Target: DNA replication initiation control protein YabA, from Bacillus.

Target sequence: MTEQERVIKDVITFAERNEEERMFDNVKSYINKIKRQRDNLRIELKKYQSNEKIAELENEIERLRVSSVFILNEKERKEEIKFKKEHREKCDSGIYHFFEATDLGIAVDVKCRECGVDKDITDYSAW

Starting binder sequence: LSVVLDDDGMIELFLRLNRSEFPGFDDDDLLEVGYLMAADLHARHGRPARVTVEIVDDDDAPN

All structures and binding effects here are computational predictions; nothing was measured experimentally.

## Trial 1: L15→I, V51→D

Binder strand residue L15 rests against target F24, while V51 pairs through its backbone with target F99. In predicted binding, the double mutation is a large step backward from the baseline (the best design so far, here the starting one). No reliable binding arrangement emerges. Aspartate is a poor strand former and may upset the pairing, though L15→I could also contribute.

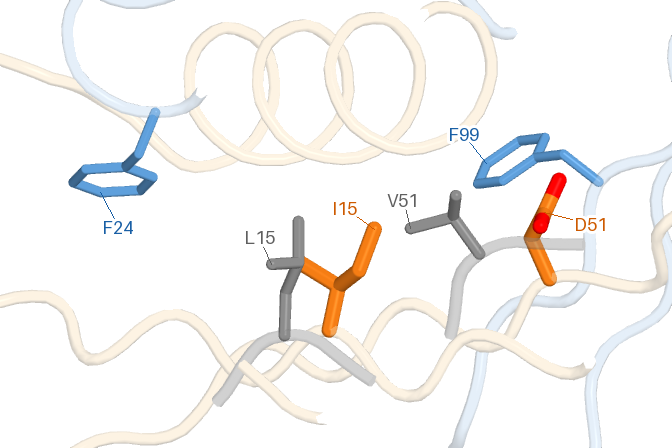
V51→D and L15→I near target F24 and F99, with old side chains in gray, new ones in orange and target residues in blue. Throughout, dashed lines are the polar contacts of just the one model drawn; only those that persist from model to model count as bonds in the text.

## Trial 2: E32→W, T52→Y

E32, in the binder's helix, touches target I31, S68 and I71; strand residue T52 lies against target Y96 and F98. With these mutations, binding is presumably reduced. W32 adds target Y30 and I34 to its contacts, while Y52 loses Y96. The lost contact or awkwardly fitting rings may outweigh the added surface.

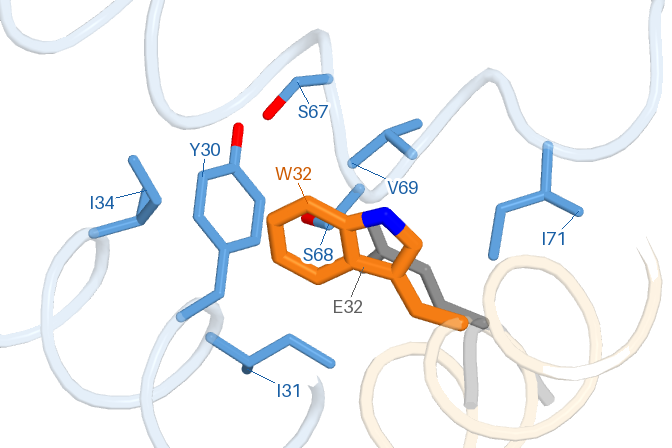
E32→W among target Y30, I31, I34, S68 and I71.

## Trial 3: G34→L, T52→D

Binder helix residue G34 only grazes target F99, and T52 contacts target Y96 and F98. Binding-wise, the variant is predicted to be severely impaired. Its placement on the target is uncertain. Leucine may not fit where glycine sits, and aspartate is an unlikely partner for aromatic rings.

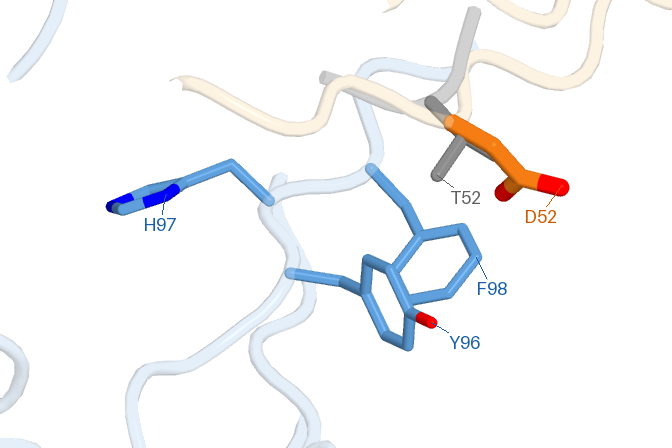
T52→D overlaid on the baseline pose, beside target Y96, H97 and F98.

## Trial 4: L31→I, V51→S

The binder's L31 leans from the helix onto target H97 and F99, and V51 hydrogen-bonds to the F99 backbone. After these mutations, the binder is expected to hold on more loosely than the baseline does.

Both positions keep their contacts, but binder F14, V33 and A38 lose packing. Binder D28 nears the like-charged target E80, while binder D60 gains a salt bridge to target R113. The altered side chains may shift how helix and strand sit together.

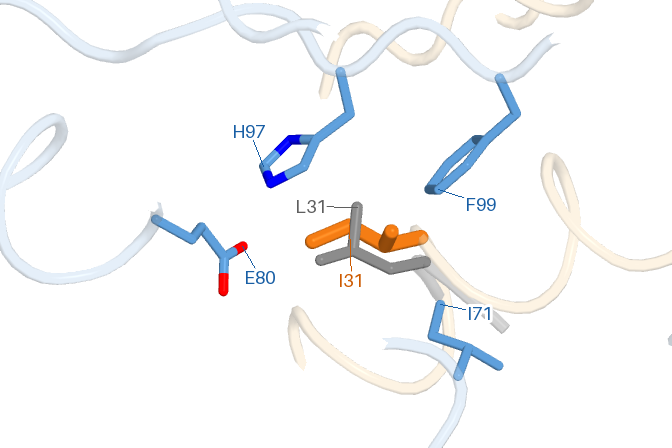
L31→I near target I71, E80, H97 and F99.

## Trial 5: L17→R, V33→H, L41→V, H42→Q

Binder L17 touches target F24. Along the binder's helix, V33 meets target F24, V27 and I31, L41 meets target M23, and H42 hydrogen-bonds to target T102 and D103. The variant's predicted grip loosens sharply. No dependable pose is found. Polar groups at 17 and 33 probably suit this greasy surface poorly, but no mutation can be singled out.

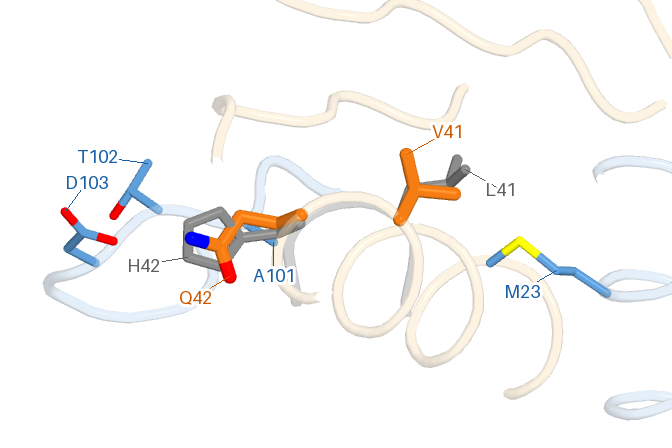
H42→Q and L41→V overlaid on the baseline pose, near target M23, A101, T102 and D103.

## Trial 6: L31→Q, E32→D

Binder L31 covers target H97 and F99, and its neighbor E32 reaches target I31, S68 and I71. In computed binding, the pair is a major setback from the baseline. The variant has no convincing docked position. Glutamine makes a nonpolar contact polar and aspartate shortens the reach, so both may weaken the helix's seating.

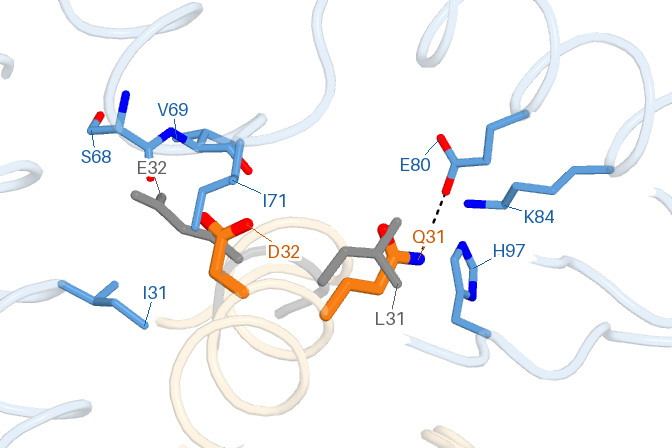
L31→Q and E32→D near target I31, S68, I71 and H97.

## Trial 7: L1→M, E54→L

The binder's N-terminal L1 just brushes target F24. Strand residue E54 lies on target Y96 and R113, forming a salt bridge with the latter. With both mutations, predicted binding is enhanced, and the variant becomes the baseline.

M1 settles against target E20 and F24. L54 keeps its packing without the salt bridge, and binder R16 now sits near the like-charged R113. Better nonpolar coverage at either site may outweigh these electrostatic costs.

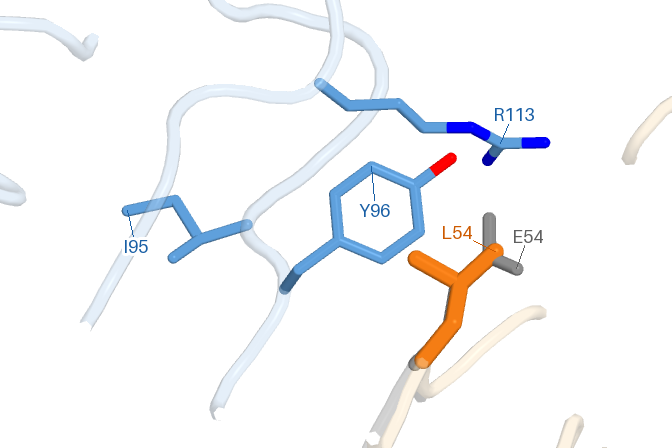
E54→L beside target I95, Y96 and R113.

## Trial 8: E32→N, M37→R, A49→W, R50→F

In the binder's helix, E32 contacts target I31, S68 and I71, and M37 contacts target M23 and F24. In its strand, A49 pairs with target A101, and R50 lies over target F98 and E100. Modelled binding is badly impaired. The complex cannot be placed reliably. Burying arginine against M23 and F24 is one plausible cause, and crowding by tryptophan is another.

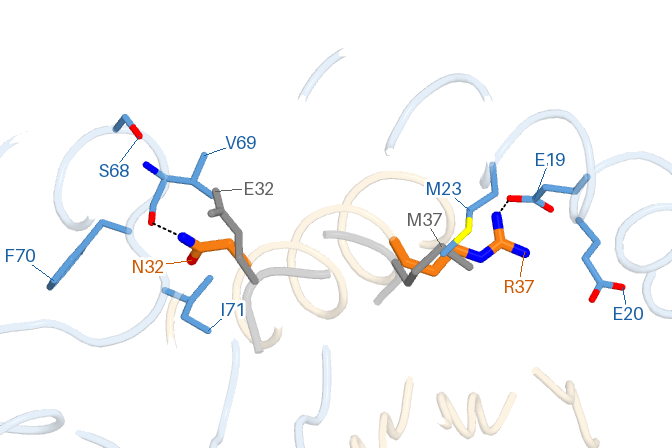
E32→N and M37→R near target E20, M23, S68 and I71.

## Trial 9: V3→Y, G34→W

Binder loop residue V3 touches target E20, and G34 skims target F99. After these mutations, the binder is predicted to hold on far more loosely than the baseline does. No trustworthy pose results. As in trial 3, a bulky replacement for G34 may lack room, although neither trial isolates it.

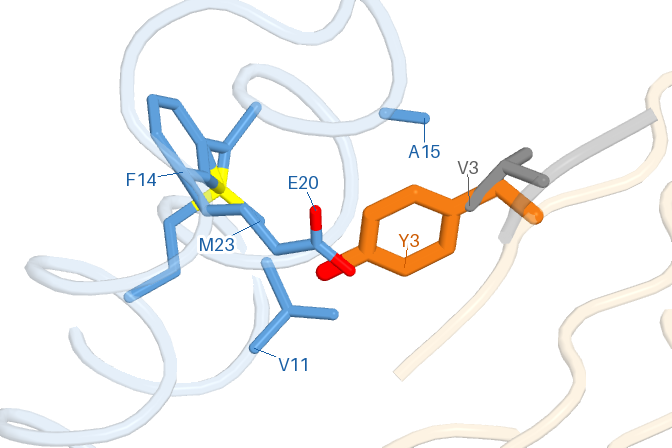
V3→Y near target V11, F14, A15, E20 and M23.

## Trial 10: V33→I, H45→Y

Binder V33 sits against target F24 and V27, while H45, further along the helix, has no lasting target contact. The variant's computed grip tightens, and both mutations enter the baseline.

I33 keeps the same partners, and Y45 reaches target D10, V11 and F14. Binder V3, I11 and L15 also gain packing, on target F14, V11 and F24 respectively. The tyrosine probably extends the interface over a largely nonpolar helical patch, though I33 may share the credit.

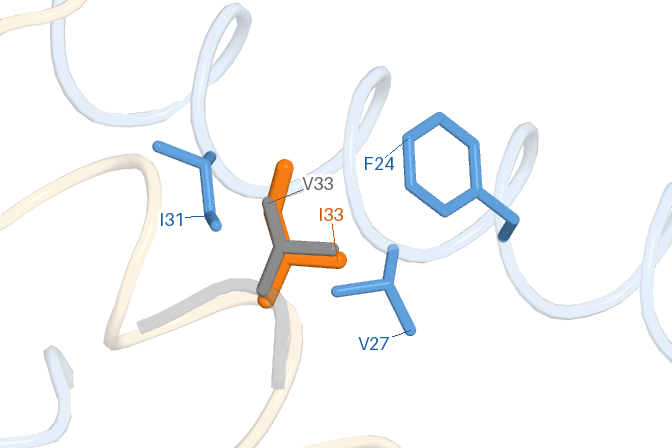
V33→I beside target F24, V27 and I31.

## Trial 11: L15→Q, V53→A

Binder L15 contacts target F24. Binder V53 pairs with the backbone of target H97 and rests its side chain on target F99. For predicted binding, these mutations fall far behind the baseline.

Q15 only brushes target E20 and F24, and A53 keeps the backbone pairing but loses F99. Binder M1 and V3 also shed contacts. Weaker packing on the aromatic rings likely outweighs a new salt bridge from binder R50 to target D109.

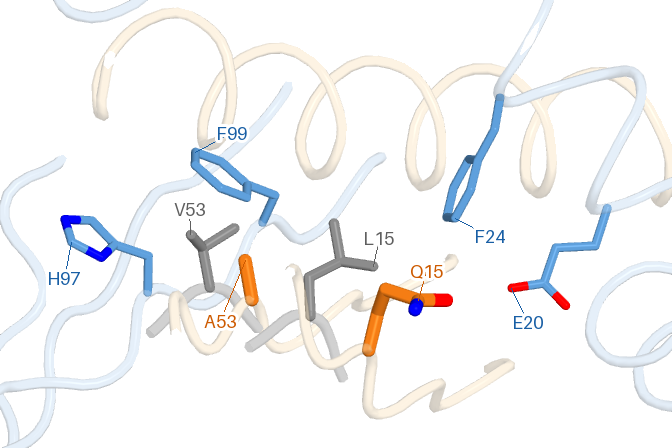
V53→A and L15→Q near target E20, F24, H97 and F99.

## Trial 12: R44→E, D60→S

Binder helix residue R44 touches target F14 and forms a salt bridge with target E19. D60, in the binder's tail, forms one with target R113. With these mutations, binding is expected to weaken. E44 puts a negative charge beside E19, S60 makes no stable contact, and binder Y45 loses target V11. Lost charge pairing is the likely reason.

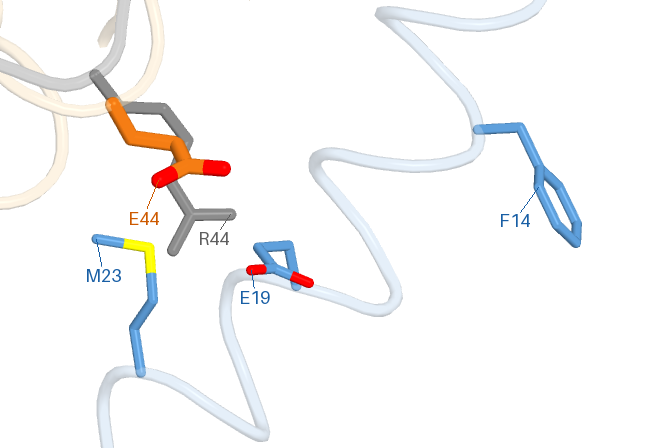
R44→E near target F14, E19 and M23.

## Trial 13: L31→N, Y35→M

In the current baseline, binder L31 touches target I71, H97 and F99. One helical turn on, Y35 meets target V69, I71, F99 and I106. Binding-wise, the variant is predicted to be greatly impaired. N31 loses I71 and M35 loses V69. These modest changes hardly explain so large a drop, though polar asparagine probably suits this site poorly.

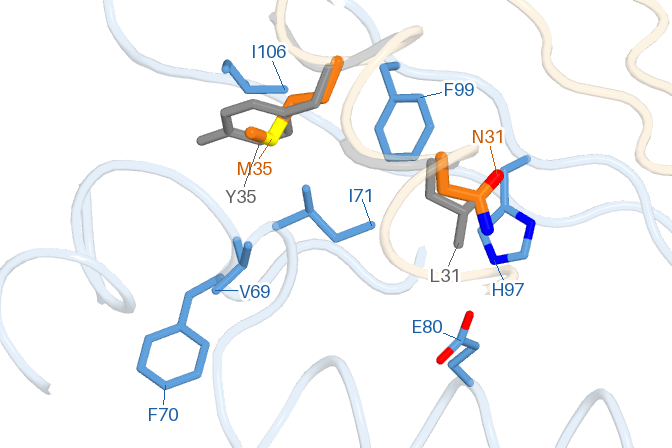
Y35→M and L31→N among target V69, I71, H97, F99 and I106.

## Trial 14: S2→H, L5→I, F25→W, D29→E

Binder S2 grazes target E20, and L5 contacts target I8 and V11. The binder's loop residue F25 lies on target K28, I31 and N32, and helix residue D29 forms a salt bridge with target K35. The mutated binder is predicted to hold on more tightly than the baseline and replaces it.

H2 and I5 keep the old contacts. W25 adds packing on K35 and a hydrogen bond to N32. E29 retains its salt bridge, forms another with target R38 and touches target V69, which binder Y35 releases. The indole NH and glutamate's longer reach plausibly explain the gain, but neither is tested alone.

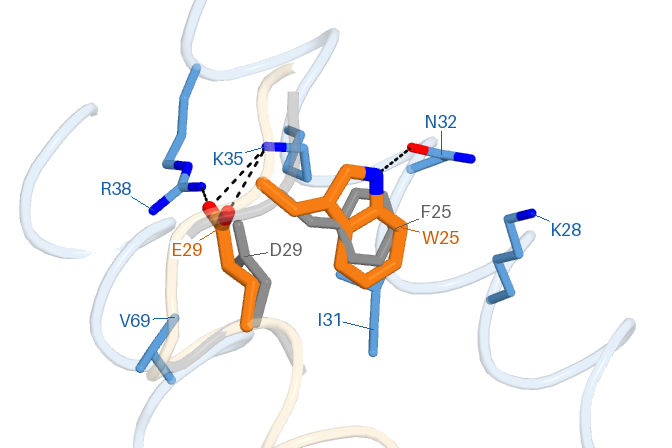
F25→W and D29→E near target K28, I31, N32, K35, R38 and V69.

## Trial 15: F22→M, L41→M

Binder loop residue F22 contacts target F24 and K28, and helix residue L41 contacts target F14 and M23. The variant's modelled grip loosens. M22 loses F24, M41 loses F14, and binder W25 gives up its N32 hydrogen bond and K35 packing. Flexible methionine may fit these aromatic neighbors less snugly than the original side chains.

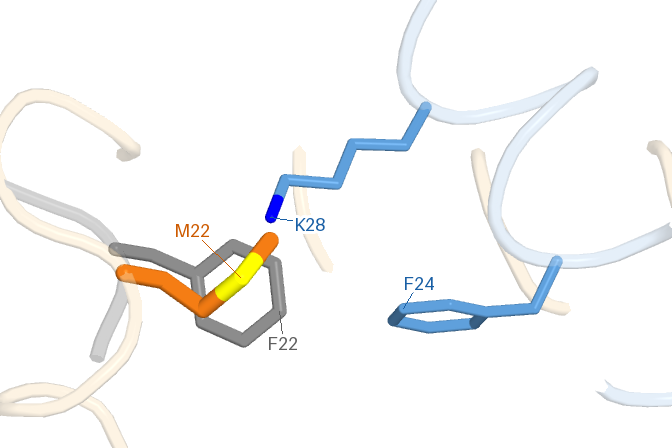
F22→M beside target F24 and K28.

## Trial 16: D40→M, Y45→H, A49→V, L54→E

Binder D40 touches target M23, and Y45 covers target D10, V11 and F14. In the binder's strand, A49 pairs with target A101, and L54 lies on target Y96 and R113. In predicted binding, this set is a large step down from the baseline.

M40 adds target V27, V49 keeps its pairing, and E54 restores the R113 salt bridge. H45 leaves the tyrosine's patch to hydrogen-bond with target E19, and binder M1 and V3 lose contacts. Undoing two earlier mutations probably costs more than the new contacts return.

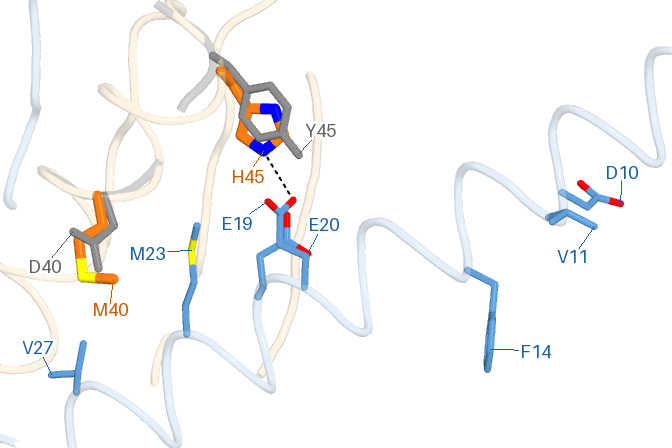
Y45→H and D40→M near target D10, V11, F14, E19, M23 and V27.

## Trial 17: W25→E, L31→W, R47→L, T52→H

Binder W25 spans target K28, I31, N32 and K35, and L31 contacts target H97 and F99. Binder loop residue R47 touches target V7, and T52 meets target Y96 and F98. With these mutations, binding is presumably much reduced.

E25 trades its packing and hydrogen bond for a K35 salt bridge. W31 adds target L72, L47 retains only glancing contacts, and H52 loses Y96. Losing the broad ring at 25 is a likely contributor.

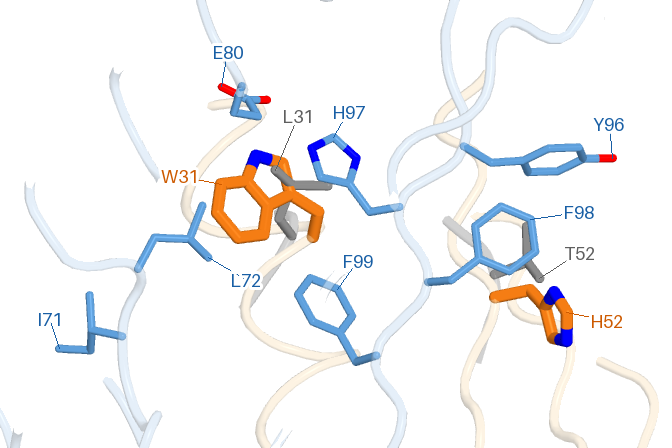
L31→W and T52→H near target L72, Y96, H97, F98 and F99.

## Trial 18: E32→K, H42→T

Binder E32 contacts target I31, S68 and I71. Binder H42 lies along target A101, T102 and D103, hydrogen-bonding to the latter two. Computed binding is heavily impaired.

K32 loses S68, T42 reaches only A101, and binder V3, I5 and I11 lose contacts. Threonine seems too short to replace histidine's hydrogen bonds, and lysine may be unwelcome near this basic stretch of target helix.

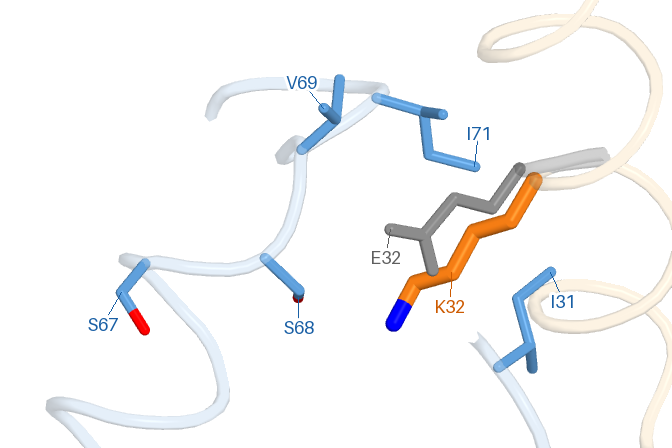
E32→K near target I31, S67, S68, V69 and I71.

## Final design

The best design comes from trial 14 and carries L1→M, S2→H, L5→I, F25→W, D29→E, V33→I, H45→Y and E54→L. It is predicted to bind far better than the starting design, with a confidently modelled interface.

Final sequence: MHVVIDDDGMIELFLRLNRSEFPGWDDDELLEIGYLMAADLHARYGRPARVTVLIVDDDDAPN

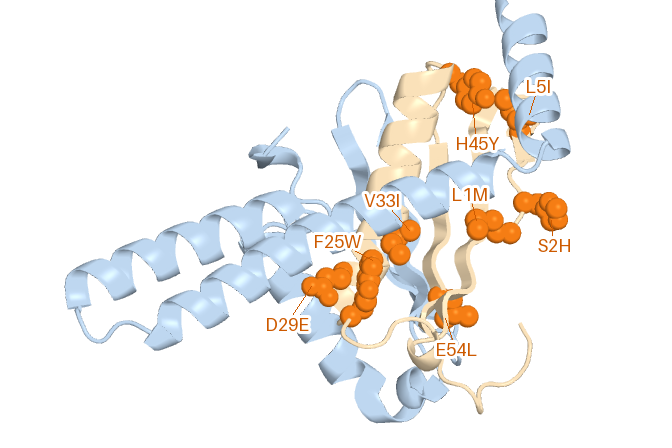
The final complex, with the target in pale blue, the binder in pale orange and side chains that differ from the start as orange spheres.

## What the target wants

The predictions favor a binder strand, residues 49 to 53, paired with target A101, F99 and H97, and a helix that sets L31, Y35 and A38 against F99. The target's helical face around M23, F24 and V27 suits nonpolar side chains at binder 15, 17, 22, 33, 36, 37 and 41. Improved designs add aromatic coverage with W25 and Y45, and nonpolar packing with M1 and L54.

Polar groups are favored where they have partners: binder E29 with target K35 and R38, H42 with target T102 and D103, R44 with target E19, and D60 with target R113.

The predictions discourage bulk at binder G34, polar replacements for L15 or V51, shortening V53, and reversing the charge at 44. Every variant that replaces L31, E32, H42 or T52 fares worse. Since mutations always come in groups, these preferences for individual positions remain inferences.